# Nanobody contacts along a helix and strand of a nucleotidyltransferase-like protein

A tryptophan on a helix marks the site on the target, a nucleotidyltransferase-like protein from Gammaproteobacteria. The helix also carries aliphatic and acidic side chains, and a β-strand lies beside it. All structures and outcomes here are computed predictions, with no binding measurements behind them.

Target sequence: MSISKLNLPVNIAGYGFWQKLAGLPFVKAVYLFGSRARGDARPKSDIDLAVNCPEASLKQWQEVLDIVEDADTLLAINVIRYDHLGDSVFRHKIDQSKVVVYESRNA

Starting nanobody: QVQLQESGGGLVAAGGSLRLSCAASGNTFGINEMGWYRQAPGKERELVASITIDGITKYADSVKGRFTISRDNAKNTVYLAMASLKPEDTAVYYCAASIRKGTGVRYTIRPGSRYWGQGTQVTVSS

The predicted pose of the binder on its target:
Amino acid sequence: MSISKLNLPVNIAGYGFWQKLAGLPFVKAVYLFGSRARGDARPKSDIDLAVNCPEASLKQWQEVLDIVEDADTLLAINVIRYDHLGDSVFRHKIDQSKVVVYESRNA
Amino acid sequence: QVQLQESGGGLVAAGGSLRLSCAASGNTFGINEMGWYRQAPGKERELVASITIDGITKYADSVKGRFTISRDNAKNTVYLAMASLKPEDTAVYYCAASIRKGTGVRYTIRPGSRYWGQGTQVTVSS
């Protein structure tokens, strides 16, 4: 497993939930998107995550949400299941700004 | 838009038992963690016990081994079985629930945010 902290703004790179998400065997990628990925976020801006987990069961998806609910931040976190977006306008908007935080080499 | 209704409080002698119930109603889809907090006069509200939809429990050290939390997911109801009650357990007990805003593919989560009930009094006499 590898996590690229070089792609995260300093003020959110230290949260523990990044490592916890990357530790889930069914998670293929974690992306940051939105204003924090573009570099135009305000201090109180939400954290926008997209999680690519195409083989995850609904129960396994709940594990992703559980990790985020226990995060050590007061910031709101928007969590998107990337693999369920299909070929949509929203997916393309995410893709325009997204930063790869974690990407698995396993199929 | 979630309503929590506690029941089961009352007056009980030291060493006795009570069972609290809390039913959630309204927009209950997405409720994850439910639990109990308590507040004695002049003290801060403290966690007593909590349980996630997957059954993961937490207990305050002061109640471990005496209290048991359980949950009926079909009824959106959480229970607190309290045994070996002590006068220091006297407090207003509040039900709390966390909820995930959103469905399907998009969720907004505010870590630590909870809905609260109105509270039920538990009084343990010596």

Numbering is sequential along each chain, without an antibody scheme. The starting binder engages through its third complementarity-determining region (CDR3), where Val105, Tyr107 and Ile109 form backbone hydrogen bonds with target Arg81, Val79 and Ile77, as neighbouring strands do in a sheet. Each candidate carries binder replacements made on the running best, initially this design, and is compared with it.

## The paired strand and its surroundings

The first candidate is Tyr107→Lys + Thr108→Ile + Ile109→Pro + Gly112→Leu. Tyr107 lies against target Trp61 and Leu65, Thr108 hydrogen-bonds to target Asn78, Ile109 meets target Leu65, Val68 and Glu69, and Gly112 grazes that glutamate. The candidate ranks far worse and has no reliable pose. Proline lacks the amide hydrogen used in strand pairing, and lysine brings charge to a nonpolar patch, so either may contribute.

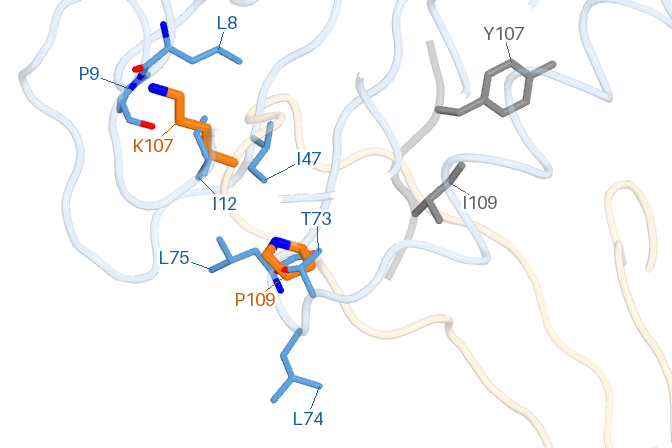
Ile109→Pro and Tyr107→Lys are overlaid on the earlier pose, with old side chains gray, new ones orange and target residues, including Thr73, Leu74 and Leu75, blue. In every panel, a dashed line is a polar contact in that particular model; a bond that most other predictions lack is treated as absent in the text.

Tyr107→Phe + Thr108→Trp removes the hydroxyl from the ring beside target Trp61 and enlarges the residue bonded to target Asn78. The predicted effect is negative. The binder cannot be placed with confidence, so no contacts explain the result or separate the two replacements.

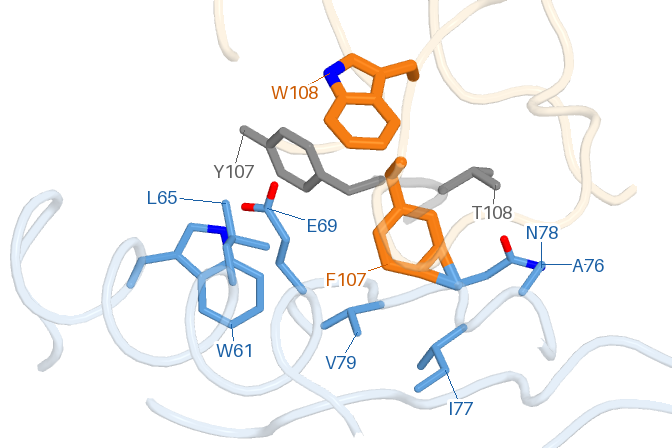
Tyr107→Phe and Thr108→Trp appear with target Trp61, Leu65, Ala76 and Asn78.

The next candidate combines Lys58→Val + Arg100→Trp + Val105→Ile + Thr108→Trp. Lys58, in CDR2, has no stable contact, whereas Arg100 forms salt bridges with target Asp66 and Glu69 and a hydrogen bond with target Gln62. Val105 rests on target His84 and Leu85, and Thr108 bonds to target Asn78. This candidate ranks better and becomes the running best.

Val58 now touches target Leu58 and Lys59, Trp100 hydrogen-bonds to target Glu69, and Ile105 keeps the strand pairing and the contact with target His84. Trp108 covers target Ala76 and bonds to target Asp46, while binder Arg114 gains a salt bridge with target Asp66. The wider footprint may explain the gain, although no single replacement can be credited.

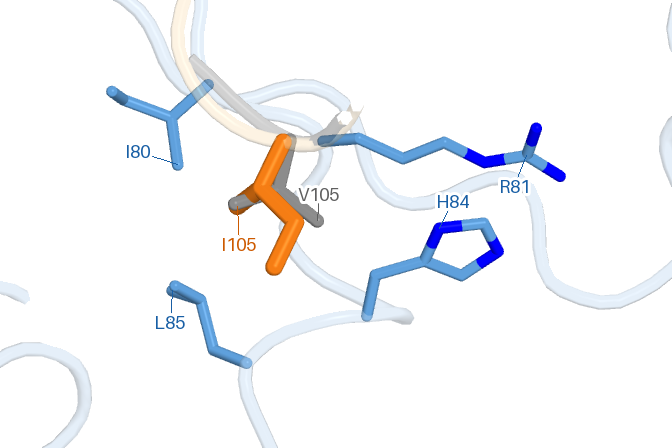
Val105→Ile is shown with target Ile80, Arg81, His84 and Leu85.

Ile99→Pro + Tyr107→Met alters a CDR3 residue with no steady contact and the tyrosine, which now hydrogen-bonds to target Trp61 while lying against it and Leu65. The pair is predicted to be strongly advantageous and is carried forward.

Met107 retains the contact with target Leu65 and the backbone bond to target Val79, while Pro99 still has no steady partner. Binder Tyr37, Trp100 and Gly104 gain contacts with target Asp66, Leu65 and Trp61, respectively. Target Glu69 loses a hydrogen bond from binder Ser98 and a salt bridge from Arg114, but also escapes the nearby like charge of binder Glu33. Flexible methionine may let the loop settle against the helix, or proline may stiffen it usefully.

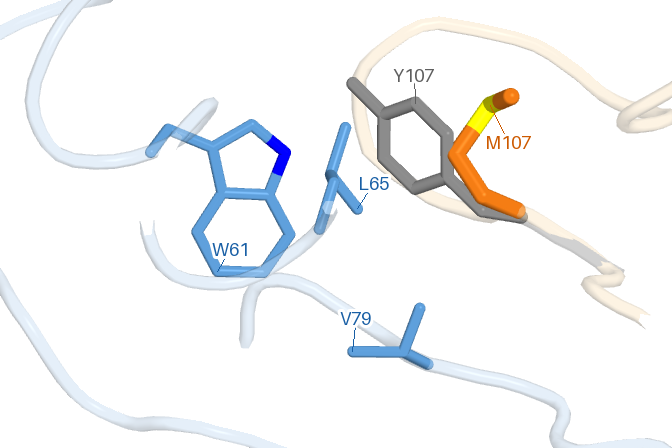
Tyr107→Met is shown with target Trp61, Leu65 and Val79.

## The acidic end of the helix and nearby contacts

In Glu33→Thr + Trp100→Arg + Arg106→Leu + Ser113→Lys, the outgoing CDR1 glutamate bonds to target Gln62. Trp100 and Ser113 both bond to target Glu69, and Arg106 lies across target Ile80 and Phe90. The predicted effect is strongly negative.

Arg100 recovers its original salt bridges, but Thr33 and Lys113 make no steady contact, and Leu106 keeps only target Ile80. The backbone bonds from binder Gly112 and Arg114 to target Glu69 also disappear. Added charge pairs apparently do not make up for the lost hydrogen bonds and packing.

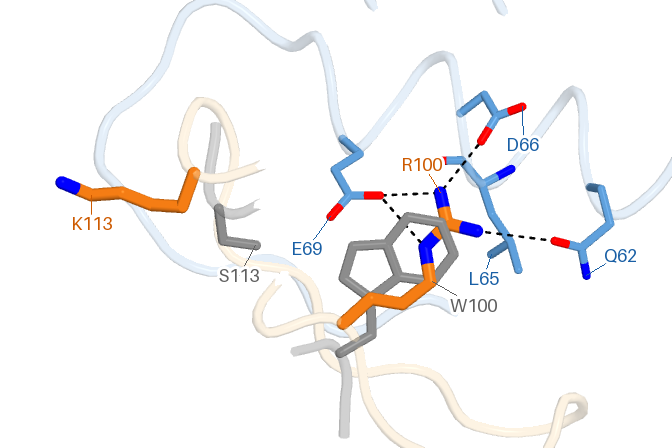
Trp100→Arg and Ser113→Lys appear with target Gln62, Leu65, Asp66 and Glu69.

Ile109→Leu + Pro111→Leu changes the side chain against target Leu65, Val68 and Glu69, and the ring against target Ala71 and Ile77. It ranks far worse, with no dependable placement. Both positions remain nonpolar, which suggests that shape or loop rigidity matters beyond hydrophobicity.

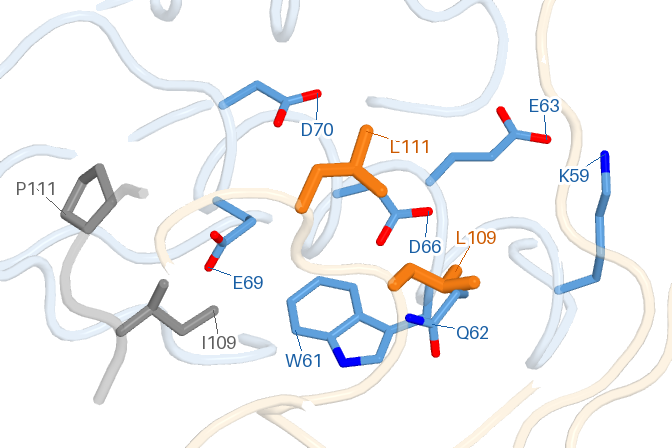
Ile109→Leu and Pro111→Leu are laid onto the earlier pose with target Trp61, Asp66 and Glu69.

Ser50→Met + Arg106→Leu + Trp108→Leu + Ser113→Asn involves a CDR2 serine that brushes target Gln62. The other three residues contact target Ile80 and Phe90, Asp46 and Ala76, and Glu69, respectively. The set is predicted to be severely damaging, and its pose is uncertain. One possible cause is that Leu108 cannot supply the indole's hydrogen bond to target Asp46.

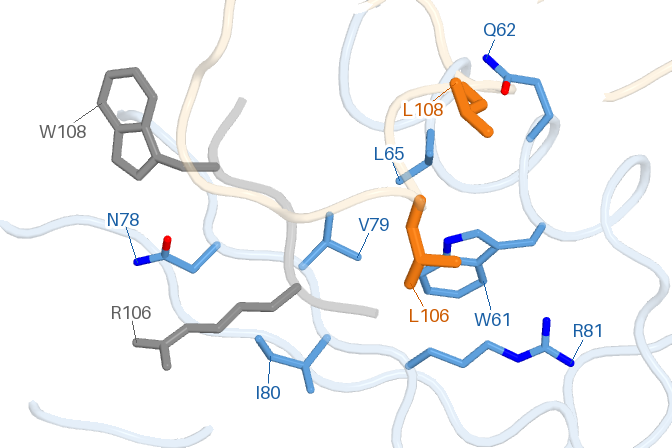
Trp108→Leu and Arg106→Leu are overlaid on the earlier pose near target Asn78, Val79 and Ile80.

Ser50→Arg + Gly104→Ser + Arg106→Asp + Ser113→Arg revisits three of those positions and adds the glycine whose backbone bonds to target Trp61. This candidate ranks much worse. No trustworthy contacts emerge, but aspartate probably lacks the aliphatic reach to cover target Ile80 and Phe90, and arginine may fit poorly where serine meets target Glu69.

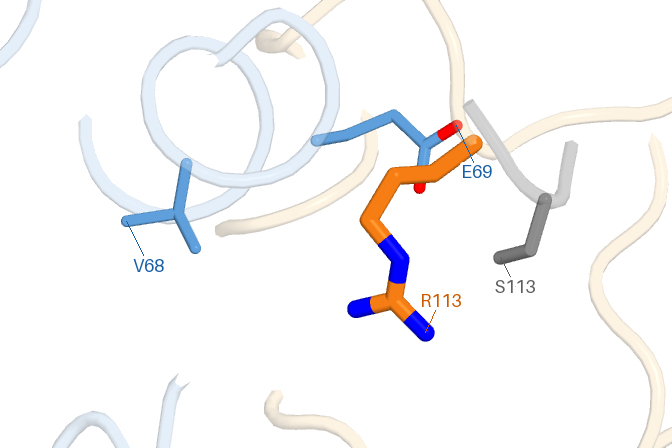
Ser113→Arg is drawn on the earlier pose with target Val68 and Glu69.

Trp108→Asn + Ile109→Met + Gly112→Tyr + Arg114→Tyr spans the paired strand and the residues after it. Trp108 reaches target Asp46, the other three all contact target Glu69, and Arg114 also pairs with target Asp66. A large negative effect is predicted, and the pose is unresolved. Tyrosine cannot preserve the salt bridge at 114 and may crowd the close backbone approach at 112.

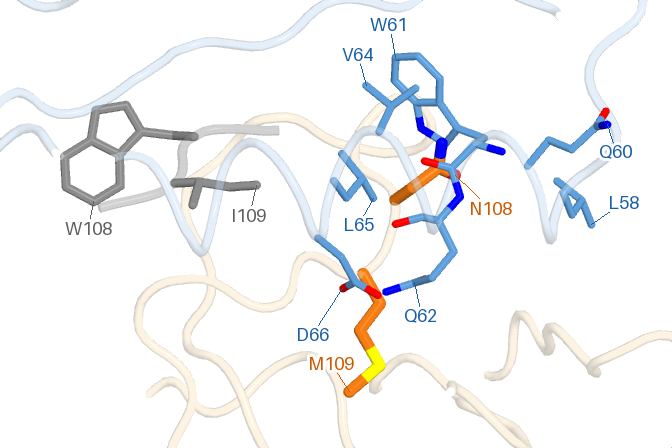
Ile109→Met and Trp108→Asn are superimposed on the earlier pose with target Trp61, Leu65 and Asp66.

## The middle of CDR3 and the flanks of the site

Ile109→Gln + Arg110→Ile exchanges the isoleucine on target Leu65 and Val68 and an arginine that only skims target Glu69, Leu74 and Ala76. The pair ranks far worse and yields no convincing pose. A polar amide plausibly suits the aliphatic patch poorly.

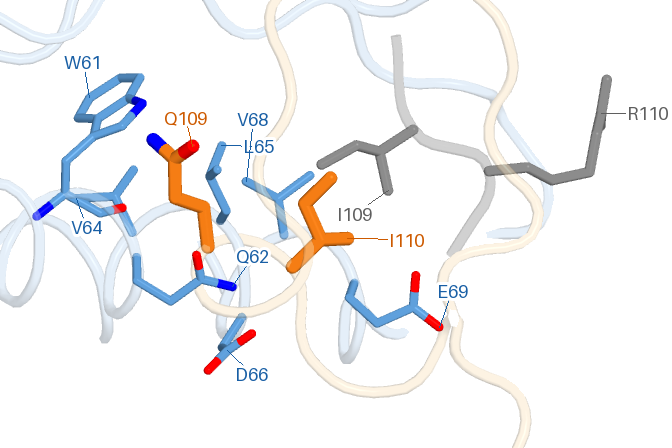
Ile109→Gln and Arg110→Ile appear on the earlier pose with target Leu65, Val68 and Glu69.

Glu33→Asp + Tyr59→Asn + Trp108→Asp + Arg110→Glu changes the hydrogen-bond partners of target Gln62 and Asp46, along with a CDR2 tyrosine near target Lys59 and the lightly engaged arginine. It is predicted to be highly damaging. The placement is unreliable, but added negative charge could be repelled by target Asp46 and Glu69.

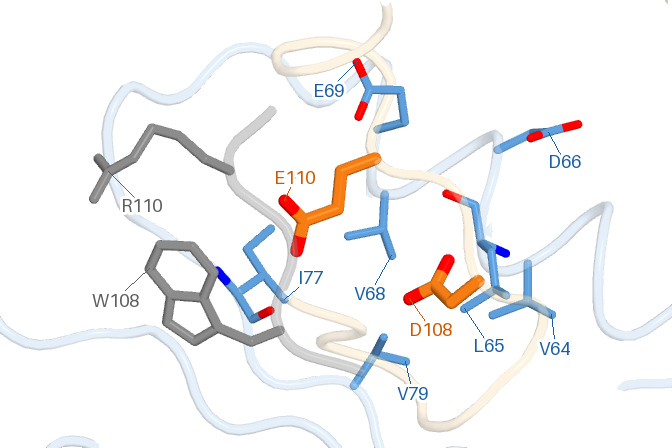
Trp108→Asp and Arg110→Glu are laid onto the earlier pose with target Glu69, Ile77 and Val79.

Arg106→Trp + Gly112→Phe puts aromatic rings where arginine covers target Ile80 and Phe90 and where glycine's backbone bonds to target Glu69. The predicted effect is strongly negative, with no well-defined complex. Position 112 may have little room for a side chain, though the tryptophan could also be responsible.

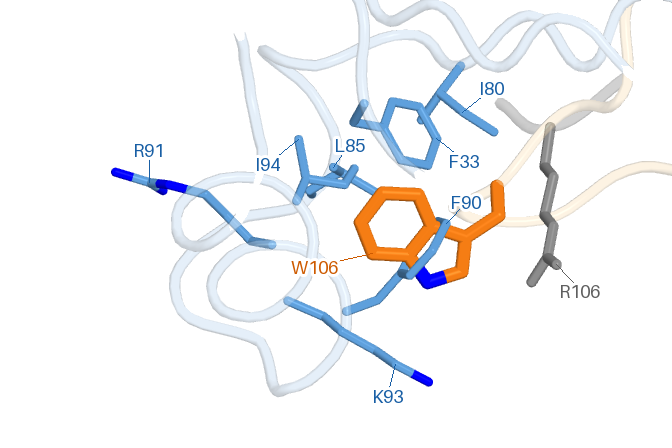
Arg106→Trp is overlaid on the earlier pose with target Ile80, Leu85 and Phe90.

Val58→Tyr + Ile109→Val enlarges the residue against target Leu58 and Lys59 and trims one carbon from the residue against target Leu65 and Val68. The candidate ranks far worse and cannot be positioned reliably. Crowding at the first site and underfilling at the second are both possible.

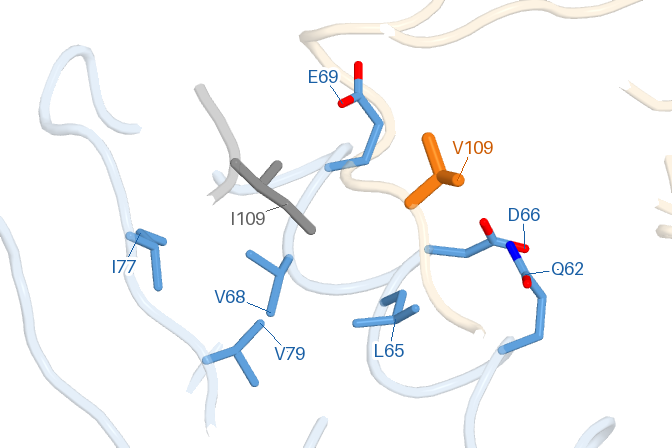
Ile109→Val is drawn on the earlier pose with target Leu65, Val68 and Ile77.

Ser98→Arg + Arg110→Gly affects two CDR3 residues, the first without steady target contact and the second with only glancing ones. The combination is predicted to be very damaging, leaving the pose in doubt. Direct contacts do not explain this, and an altered loop conformation is one possibility.

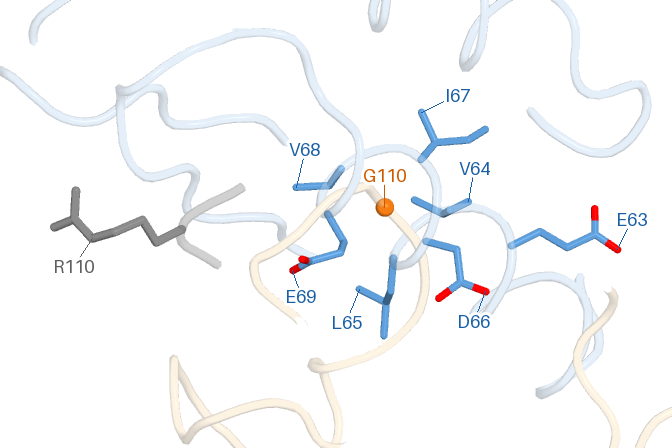
Arg110→Gly appears on the earlier pose with target Leu65, Val68 and Glu69.

Tyr59→Gln + Trp100→Asn replaces a ring that grazes target Lys59 and another that covers target Leu65 and Glu69 while bonding to the latter. It ranks much worse. Asn100 keeps the hydrogen bond but loses the packing, and Gln59 only brushes target Leu58. Binder Glu33 and Tyr37 also lose their bonds to target Gln62 and Asp66. Aromatic bulk at one or both replaced positions may help seat the binder on the helix.

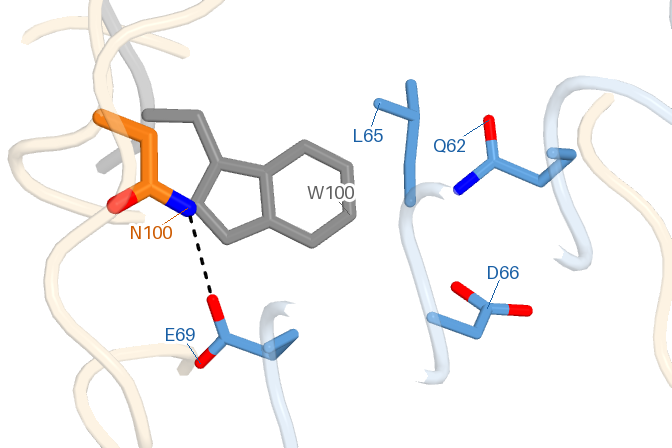
Trp100→Asn is shown with target Gln62, Leu65, Asp66 and Glu69.

Arg106→Ile + Ile109→Thr + Gly112→Tyr + Ser113→Asp alters the contact with target Ile80 and Phe90, the contact with target Leu65 and Val68, and two hydrogen-bond partners of target Glu69. The predicted effect is large and negative, and no pose is secure. Threonine's polarity, tyrosine's bulk and an aspartate beside a glutamate could each contribute.

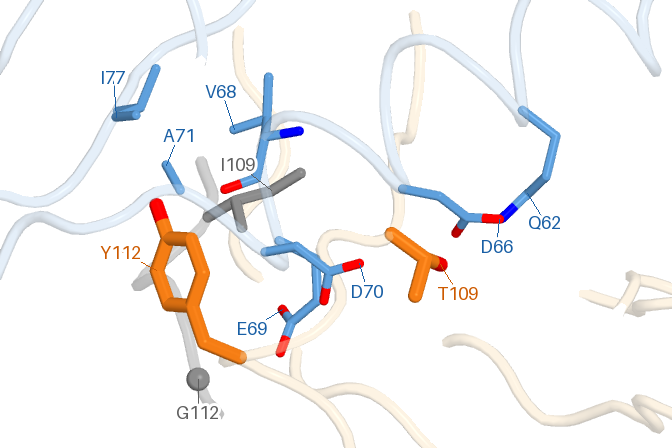
Ile109→Thr and Gly112→Tyr are superimposed on the earlier pose with target Val68, Glu69 and Ile77.

## The whole interface

The best design overall carries Lys58→Val + Ile99→Pro + Arg100→Trp + Val105→Ile + Tyr107→Met + Thr108→Trp. It ranks far better than the start, and its interface is predicted with confidence.

Final nanobody: QVQLQESGGGLVAAGGSLRLSCAASGNTFGINEMGWYRQAPGKERELVASITIDGITVYADSVKGRFTISRDNAKNTVYLAMASLKPEDTAVYYCAASPWKGTGIRMWIRPGSRYWGQGTQVTVSS

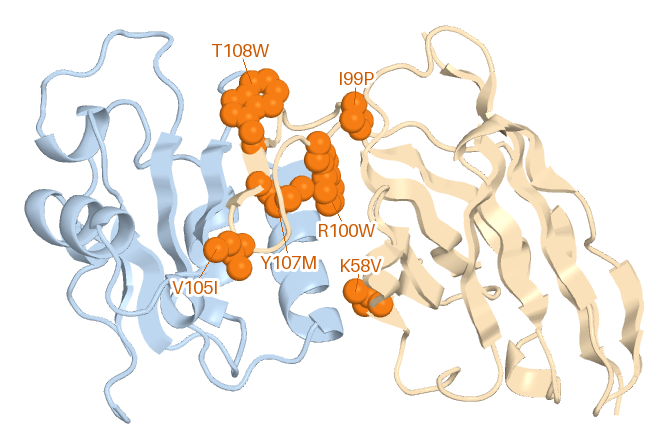
The final complex shows the target in pale blue and the binder in pale orange, with side chains that differ from the start as orange spheres.

The predictions favor a CDR3 that pairs its backbone at 105, 107 and 109 with the target strand and presents nonpolar side chains there: Ile105 against target His84, Met107 against target Leu65, and Ile109 against target Leu65 and Val68. Between them, the long Arg106 covers target Ile80 and Phe90, and Trp108 combines packing with a hydrogen bond to target Asp46. Binder Val58 and Pro111 add compact nonpolar contacts at the edges.

On the helix, the favored arrangement surrounds target Glu69 with hydrogen bonds from a bulky Trp100, a small Ser113 and the backbone of residues 112 to 114. Binder Arg114 and framework Tyr37 engage target Asp66, and binder Glu33 bonds to target Gln62.

Because every replacement comes with others, preferences at single positions remain inferences. With that limit, the predictions argue against replacing binder Ile109 even conservatively, enlarging Gly112 or Ser113, exchanging Trp100 or Trp108 for smaller residues, adding acidic side chains near the target's carboxylates, and assuming that a lightly engaged residue such as Arg110 is free to change.